The target is a STAS/SEC14 domain-containing protein from uncultured Aureispira sp.

Target sequence: MEKISFPPYVEIIWLEDVNAVQAKWTELHLSLEKFKEVTDAVMKMLLSHNSTIWIADQYNSEGVFNKKIIDFITNELVGDAVTNYGIKLVLTVAPRVKGISSLNTRRWLGDVQEMVDFTMASFATIEDCKQWIHDNK

Starting minibinder: SEEAIAEVERLRKDLRILRAVHEEDQADLREEAREIIADGDNAEEKLRKARASFRKTERNFREDTAALLNWIEEALANL

Predicted complex (target, then binder):
């Protein structure tokens, strides 16, 4: 029900049933400045609900994050998420179809997983992701 | 089939997006390099990292282009 929209890029949705924040992406080609606004909104929603579960949902996404965004994710965001926000789970829902978004997502997730000790997992659907959260509480 | 035609059109759009983002990233990398030279602080190390980043983006672009073209070819075979 609680939702913040950044059209045409992403909706940030509070998922009460699994106590998680879902970033539901549709368009990945945005500026770094807008991306930072999105991540700030995600962090604020996580804090307001005392949640540590971030779902990066790319099921319906198109496009790619540019290099500035990927660098920000790897050089700054991941570290801040752990150190300043206590994030314990970063889960993803893979793009529905093969294409440029799936290639880009696989590459940057691999890079991030090498940097962190916390759980990162990827799922084919949001339903599979929610089931996993339920089973691993 | 309509599904195969739609997939080809989607993958062609992906290829256009890949090219556009690659050009944007290359322009950003060139700007970064000129800023490193103008600033001068620790320029040799910063430029070495920038050149490595440039080579990585070129490799990724080639790999992604090849993957998209292969998927387009596969989709066309299903028409």
């Amino acid at each position: 029900m609680e939702k913040i929209s950044f059209p045409p890029y992403v909706e940030i949705i509070w998922l009460e049933d699994v106590n998680a924040v879902q970033a539901k992406w549709t368009e990945l080609h945005l500026s770094l400045e807008k991306f930072k606004e999105v991540t700030d909104a995600v962090m604020k929603m996580l804090l307001s609900h005392n949640s540590t579960i971030w779902i990066a949902d790319q099921y319906n996404s198109e496009g790619v994050f540019n290099k500035k965004i990927i660098d920000f994710i790897t050089n700054e965001l991941v570290g801040d998420a752990v150190t300043n926000y206590g994030i314990k789970l970063v889960l993803t829902v893979a793009p529905r179809v093969k294409g440029i978004s799936s290639l880009n997502t696989r590459r940057w997730l691999g890079d991030v997983q090498e940097m962190v000790d916390f759980t990162m997992a990827s799922f084919a659907t949001i339903e599979d992701c929610k089931q996993w959260i339920h089973d691993n509480k | 089939s309509e599904e195969a035609i739609a997939e080809v059109e989607r993958l062609r759009k992906d290829l256009r997006i890949l090219r556009a983002v690659h050009e944007e990233d290359q322009a950003d990398l060139r700007e970064e390099a000129r800023e490193i030279i103008a600033d001068g602080d620790n320029a040799e190390e910063k430029l070495r990292k920038a050149r490595a980043s440039f080579r990585k983006t070129e490799r990724n672009f080639r790999e992604d282009t090849a993957a998209l073209l292969n998927w387009i070819e596969e989709a066309l075979a299903n028409l």

None of these binders has been made or tested, so every structure and binding effect is a prediction.

Q: On the binder's first helix, Asp28 forms a salt bridge with the target's Lys68. What does Asp28Tyr do?

A: It is predicted to improve binding, and this design becomes the current lead. Tyr28 lies against the target's Lys67, Lys68 and Asp71 and hydrogen-bonds to Asp71. A broad ring with a polar tip probably suits this patch of long, charged side chains, outweighing the lost salt bridge.

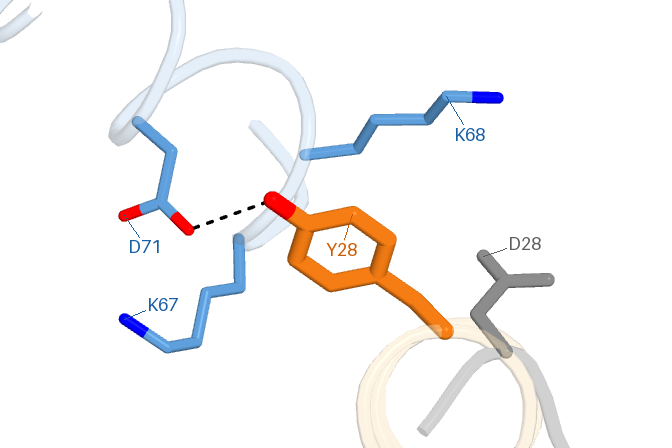
Asp28Tyr beside the target's Lys67, Lys68 and Asp71, with the old side chain gray, the new one orange and target residues blue. Each close-up shows one of several predicted models, with close polar atoms joined by dashes; the text counts only contacts that most of the models share.

Q: The binder's Glu24 hydrogen-bonds to the target's His29 and Asn66, while Asp64, on the second helix, touches the target's Leu103 and pairs with Arg107. How does Glu24Ser+Asp64Glu fare?

A: Predicted binding is essentially unchanged, so the current lead stays. Glu64 keeps both partners, while Ser24 makes no lasting contact. The hydrogen bonds from Glu24 seem dispensable, at least in this combination.

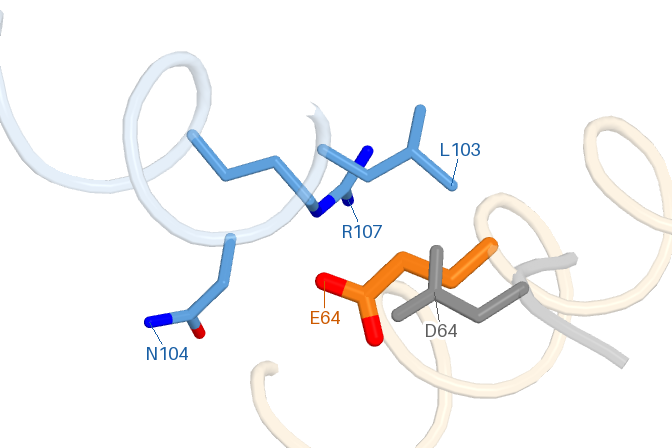
Asp64Glu near the target's Leu103, Asn104 and Arg107.

Q: What about Leu69Arg+Trp71Phe, on the second helix? Leu69 has no regular target contact, and Trp71 rests against the target's Lys98, Gly99 and Leu103.

A: The pair comes out level in the prediction and is not kept. Arg69 stays clear of the target, and Phe71 covers the same residues as tryptophan. A smaller aromatic ring appears sufficient for this surface.

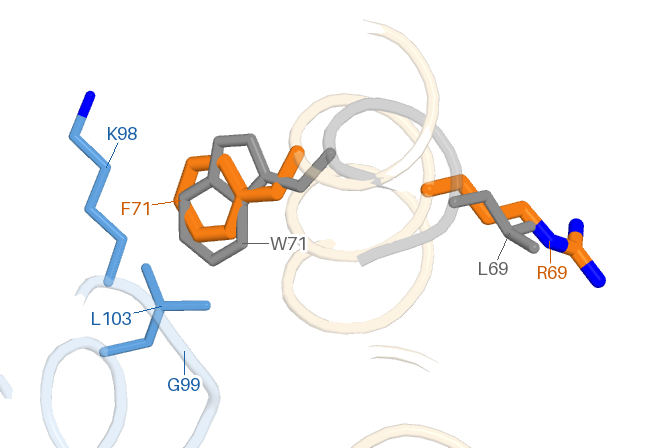
Trp71Phe and Leu69Arg, with the target's Lys98, Gly99 and Leu103.

Q: The binder's Leu29 leans on the target's Lys67, which Ser53 only grazes. What follows from Leu29Glu+Ser53Thr?

A: The modelled interface is about as good as before, and the current lead stands. Glu29 still touches Lys67 and Thr53 still grazes it. No salt bridge appears, suggesting that placing an acid near a lysine is not enough to gain anything.

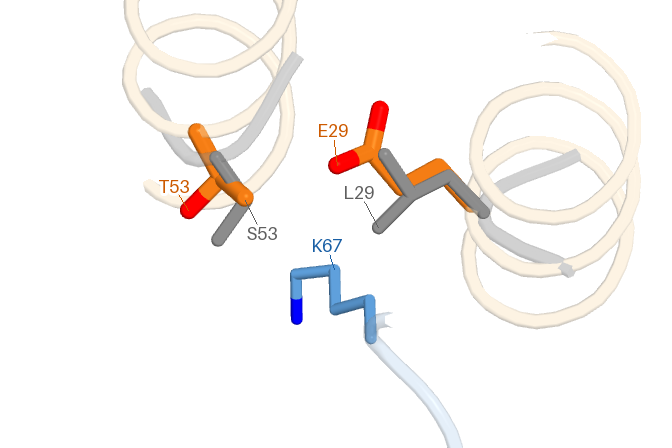
Leu29Glu and Ser53Thr around the target's Lys67.

Q: On the first helix, Asp25 touches the target's Lys67 and hydrogen-bonds to its backbone. On the second, Leu68 sits against the target's Gly99. What happens with Asp25Glu+Leu68Arg?

A: Predicted binding is sharply reduced, and the pair is dropped. The binder cannot be placed reliably, so there are no new contacts to interpret. A longer acid might miss the backbone, or arginine might fit poorly against the glycine, but either change could be responsible.

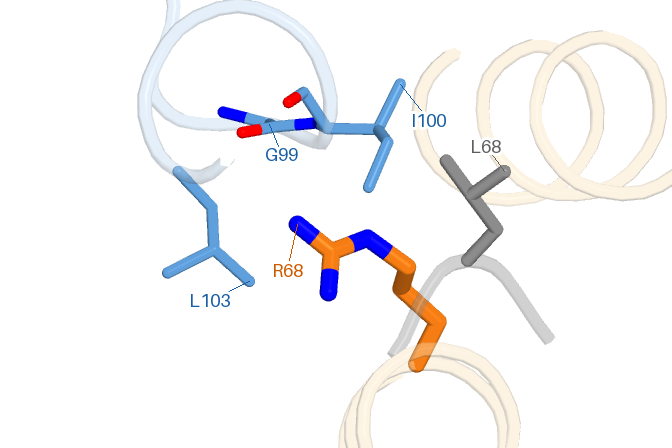
Leu68Arg with the target's Gly99, Ile100 and Leu103.

Q: The binder's Asp14 touches the target's Ile100 and hydrogen-bonds to its backbone. Does Asp14Asn make a difference?

A: Predicted binding holds steady, and the change is set aside. Asn14 preserves both interactions and adds a hydrogen bond to the target's Glu62, whose salt bridge shifts from the binder's Lys13 to Arg10. Size and hydrogen bonding probably matter more here than negative charge.

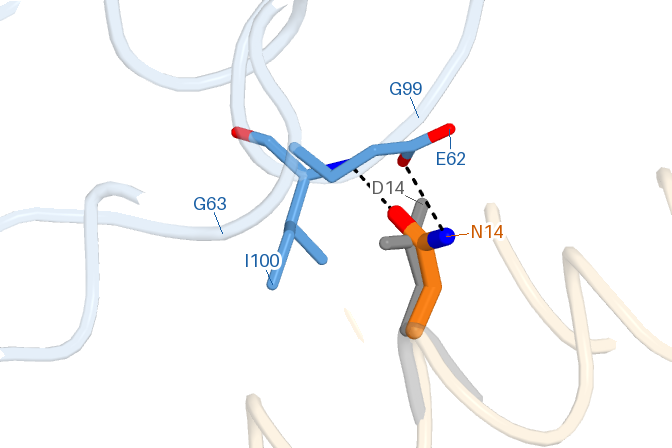
Asp14Asn among the target's Glu62, Gly63, Gly99 and Ile100.

Q: Lys56, on the second helix, forms a salt bridge with the target's Asp111. What is the effect of Lys56Arg?

A: It scores about even with the current lead, which remains. Although still positive, Arg56 has no persistent target contact. Losing the bridge at no evident cost suggests that it contributes little.

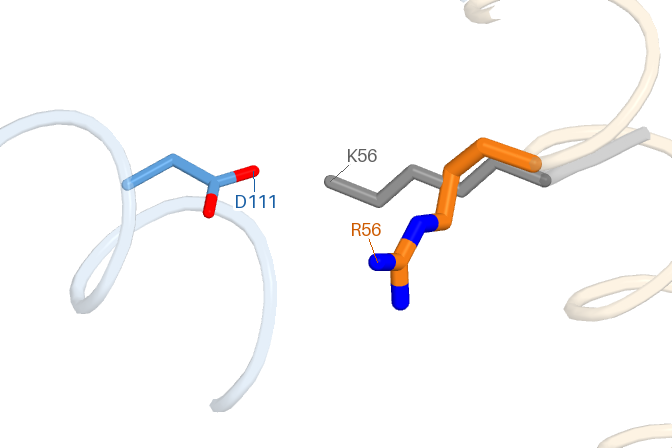
Lys56Arg and the target's Asp111.

Q: Ile17, on the first helix, touches the target's His29 and Gly63, and Thr57, on the second, brushes the target's Lys67. How does Ile17Thr+Thr57Val compare?

A: It comes out ahead in the prediction, and both changes enter the current lead. Thr17 retains only His29, and Val57 has no stable target contact. These contacts do not explain the gain, and neither change can be credited alone.

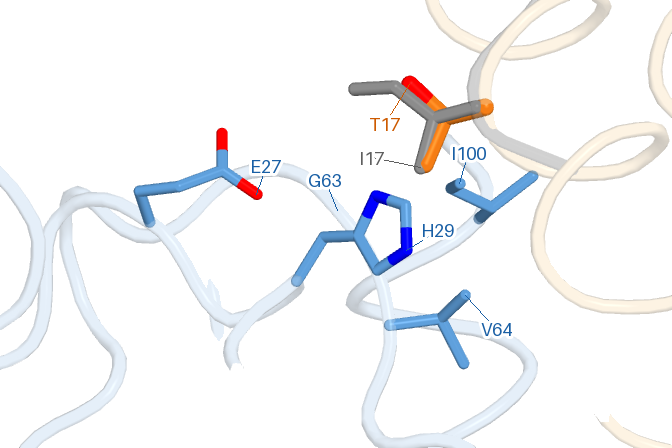
Ile17Thr with the target's Glu27, His29, Gly63, Val64 and Ile100.

Q: The binder's Asp25 now touches the target's Asn66 as well as Lys67, whose backbone it still bonds to. Trp71 covers the target's Lys98, Gly99 and Leu103. What comes of Asp25Thr+Trp71Gln?

A: The modelled interface deteriorates greatly, and neither change is kept. Thr25 touches Lys67 but loses the backbone bond and Asn66. Gln71 keeps Lys98 and bonds to the Gly99 backbone, but leaves Leu103. Losing either the aspartate's bond or the aromatic cover could account for the drop.

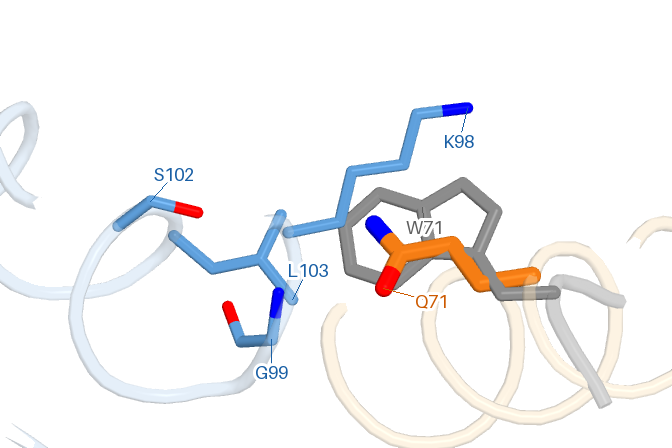
Trp71Gln beside the target's Lys98, Gly99, Ser102 and Leu103.

Q: On the first helix, Leu11 skims the target's Lys98 and Gly99, and Glu24 bonds to the target's His29 and Asn66. Where does Leu11Ile+Glu24His land?

A: It scores below the current lead and is discarded. Ile11 loses touch with the target, and His24 meets Asn66 without hydrogen bonding. Since serine gave up those bonds at no apparent cost, likelier causes are histidine's bulky ring or isoleucine's branching near the backbone.

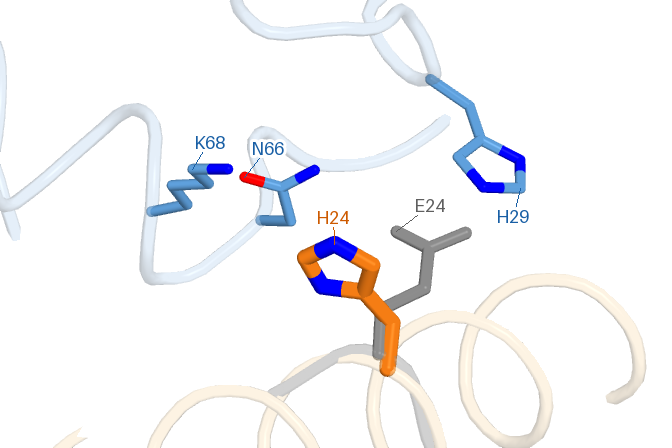
Glu24His near the target's His29, Asn66 and Lys68.

Q: The binder's Arg10 lies along the target's Glu62 and Val97 and bonds to the Lys98 backbone, while Ala67 just reaches the target's Leu103. What does Arg10His+Ala67Val bring?

A: There is no clear shift in predicted binding, so the current lead holds. His10 gives up Val97 but keeps Glu62 and the backbone bond. Val67 meets Leu103 more fully, and the binder's Glu7 gains a salt bridge to the target's Lys98. Small gains and losses may cancel.

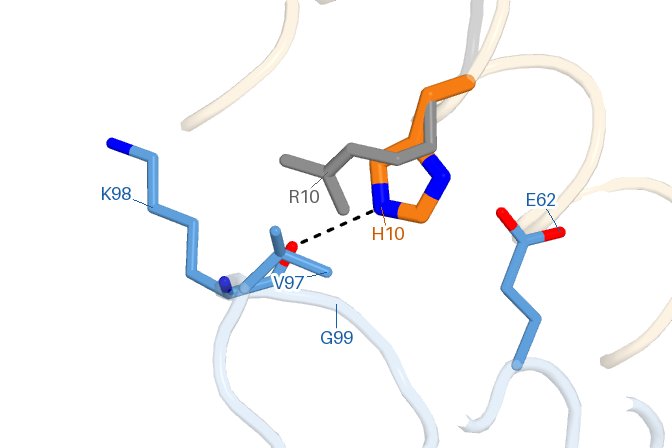
Arg10His with the target's Glu62, Val97, Lys98 and Gly99.

Q: On the first helix, Asp14 bonds to the target's Ile100 backbone, and Val21 nestles among the target's His29, Val64 and Asn66. What results from Asp14Lys+Val21Ile?

A: The pair is predicted to impair binding severely and is left behind. Ile21 keeps the same neighbours. Lys14 forms a salt bridge with the target's Glu62 but abandons Ile100, and the binder's Arg10 loses its contacts, including its backbone bond. This points toward the lysine, though crowding by isoleucine cannot be excluded.

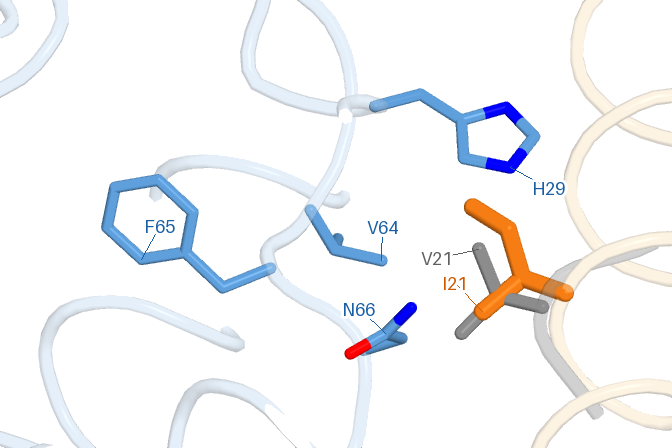
Val21Ile among the target's His29, Val64, Phe65 and Asn66.

Q: What about Leu11Val+Glu24Arg? The binder's Leu11 lightly touches the target's Lys98 and Gly99, and Glu24 bonds to the target's His29 and Asn66.

A: It falls far behind in the prediction, leaving the current lead in place. Val11 makes no lasting contact, and Arg24 bonds to His29 but not Asn66. The binder's Thr17 also loses His29, and Asp25 loses Asn66. A long, positive side chain may unsettle this patch, but position 11 is again branched near the backbone, so the causes remain entangled.

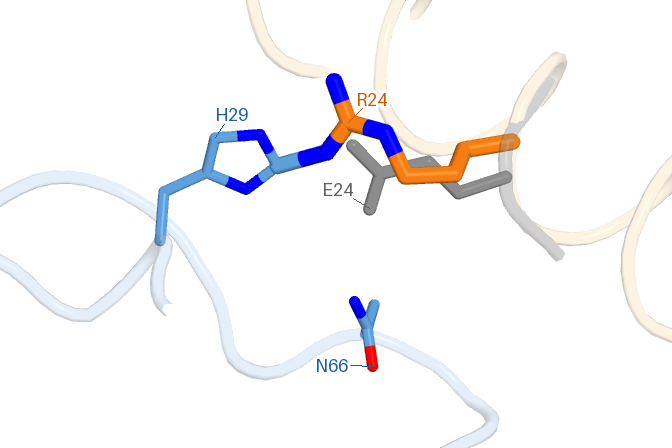
Glu24Arg beside the target's His29 and Asn66.

Q: The binder's Leu11 sits at the fringe of the target's Lys98 and Gly99, and Asp64 touches the target's Leu103 and pairs with Arg107. How does Leu11Met+Asp64Trp do?

A: It roughly ties with the current lead in the prediction and is not adopted. Met11 rests on Lys98, and Trp64 spreads across the target's Val64, Leu103, Asn104 and Arg107. The added surface may only offset the lost salt bridge and the contacts lost by the binder's Asn60 and Leu68.

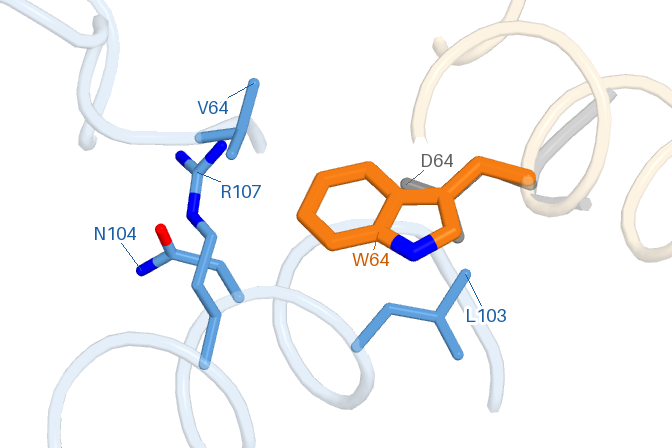
Asp64Trp with the target's Val64, Leu103, Asn104 and Arg107.

Q: On the second helix, Asn60 touches the target's Arg107, and Trp71 lies over the target's Lys98, Gly99 and Leu103. What does Asn60Ile+Trp71Glu do?

A: Predicted binding is reduced, and the pair is dropped. Ile60 still touches Arg107, but Glu71 only brushes Lys98. Lost aromatic cover is the likelier cause, consistent with the phenylalanine and glutamine trials, although position 71 always changes alongside another.

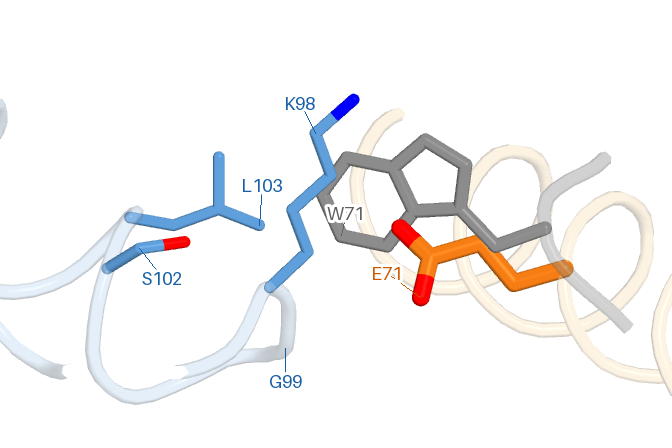
Trp71Glu near the target's Lys98, Gly99, Ser102 and Leu103.

Q: Ala33, on the first helix, has no regular contact with the target. Does Ala33Val matter?

A: The modelled interface neither improves nor deteriorates appreciably, and the current lead stays. Val33 is also out of reach of the target, which probably explains the tolerance.

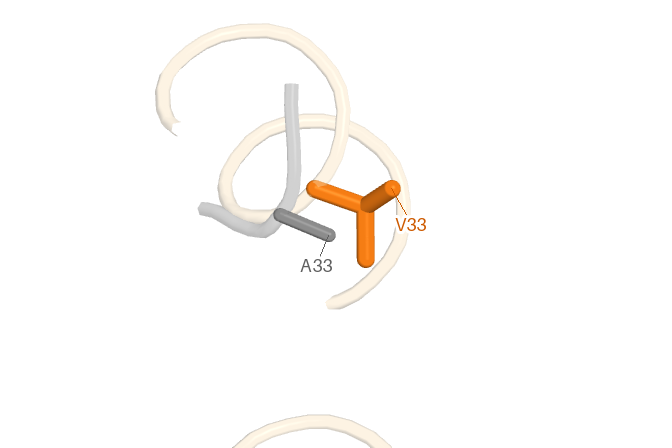
Ala33Val, with no target residue close enough to be drawn.

Q: The binder's Leu68 sits against the target's Gly99. How does Leu68Tyr fare?

A: It is predicted to impair binding and is not carried forward. Tyr68 touches the target's Gly99 and Ile100 and bonds to the Ile100 backbone. Meanwhile, the binder's Asp14 loses its own bond to that backbone and lies near the target's like-charged Glu62. The larger side chain seems to displace a useful interaction, and excess length could also explain the earlier arginine result.

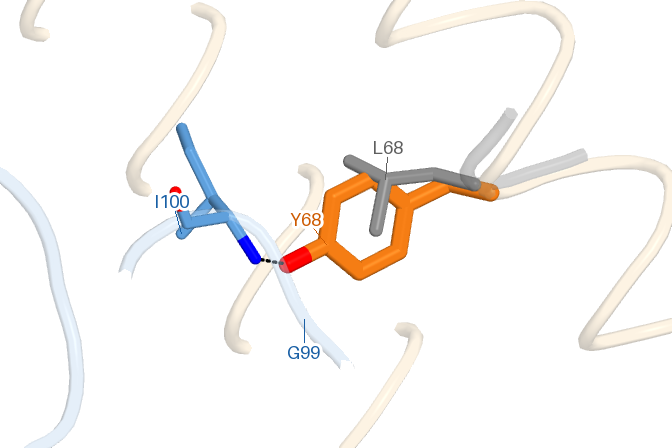
Leu68Tyr against the target's Gly99 and Ile100.

Q: On the first helix, Asp14 bonds to the target's Ile100 backbone, and Glu32 lies near the target's similarly charged Asp71. What is the result of Asp14Asn+Glu32Asp?

A: Predicted binding is about the same, so the current lead is retained. Asn14 again keeps Ile100 and adds a bond to the target's Glu62. The shorter Asp32 withdraws from Asp71 with no evident benefit, suggesting that any repulsion there is mild.

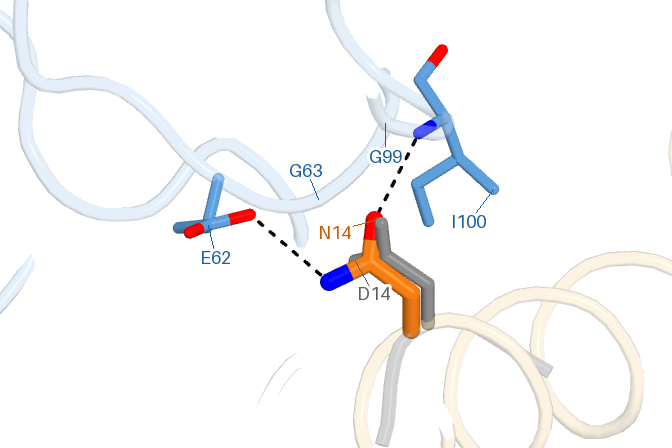
Asp14Asn with the target's Glu62, Gly63, Gly99 and Ile100.

The best design overall is Ile17Thr+Asp28Tyr+Thr57Val. It scores far above the starting binder, and its interface is predicted with confidence.

Final sequence: SEEAIAEVERLRKDLRTLRAVHEEDQAYLREEAREIIADGDNAEEKLRKARASFRKVERNFREDTAALLNWIEEALANL

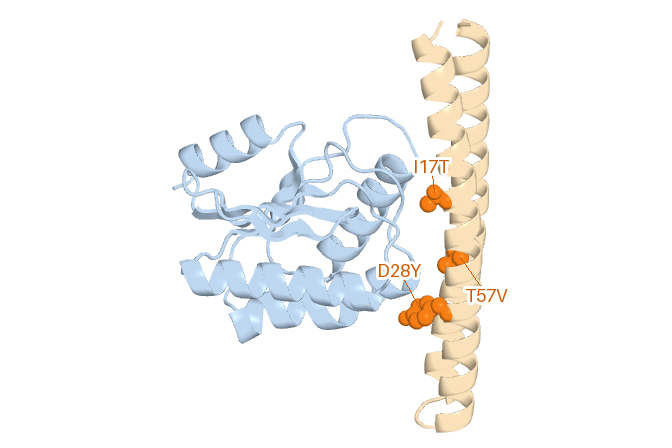
The final complex, with the target pale blue, the binder pale orange and side chains that differ from the start as orange spheres.

Along the binder's first helix, the predictions favor tyrosine at 28, against the target's Lys67, Lys68 and Asp71, and short polar side chains that reach the target's backbone: aspartate or asparagine at 14 for Ile100, and probably aspartate at 25 for Lys67. Arginine or histidine at 10 can bond to the target's Lys98 backbone. Leu18 and Val21 supply nonpolar contact, though their importance is not isolated.

On the second helix, they favor an aromatic ring at 71 over the target's Lys98, Gly99 and Leu103, and leucine over longer side chains at 68. Val57 is favored together with Thr17, for reasons that remain unclear. The salt bridges from binder positions 56 and 64 appear optional.

The predictions argue against tyrosine at binder position 68. On the less certain evidence of paired changes, they also disfavor arginine at 68, lysine at 14, glutamate or threonine at 25, glutamine or glutamate at 71, and histidine or arginine at 24 combined with isoleucine or valine at 11. Added contacts seem a poor trade when they displace an existing bond to the target's backbone.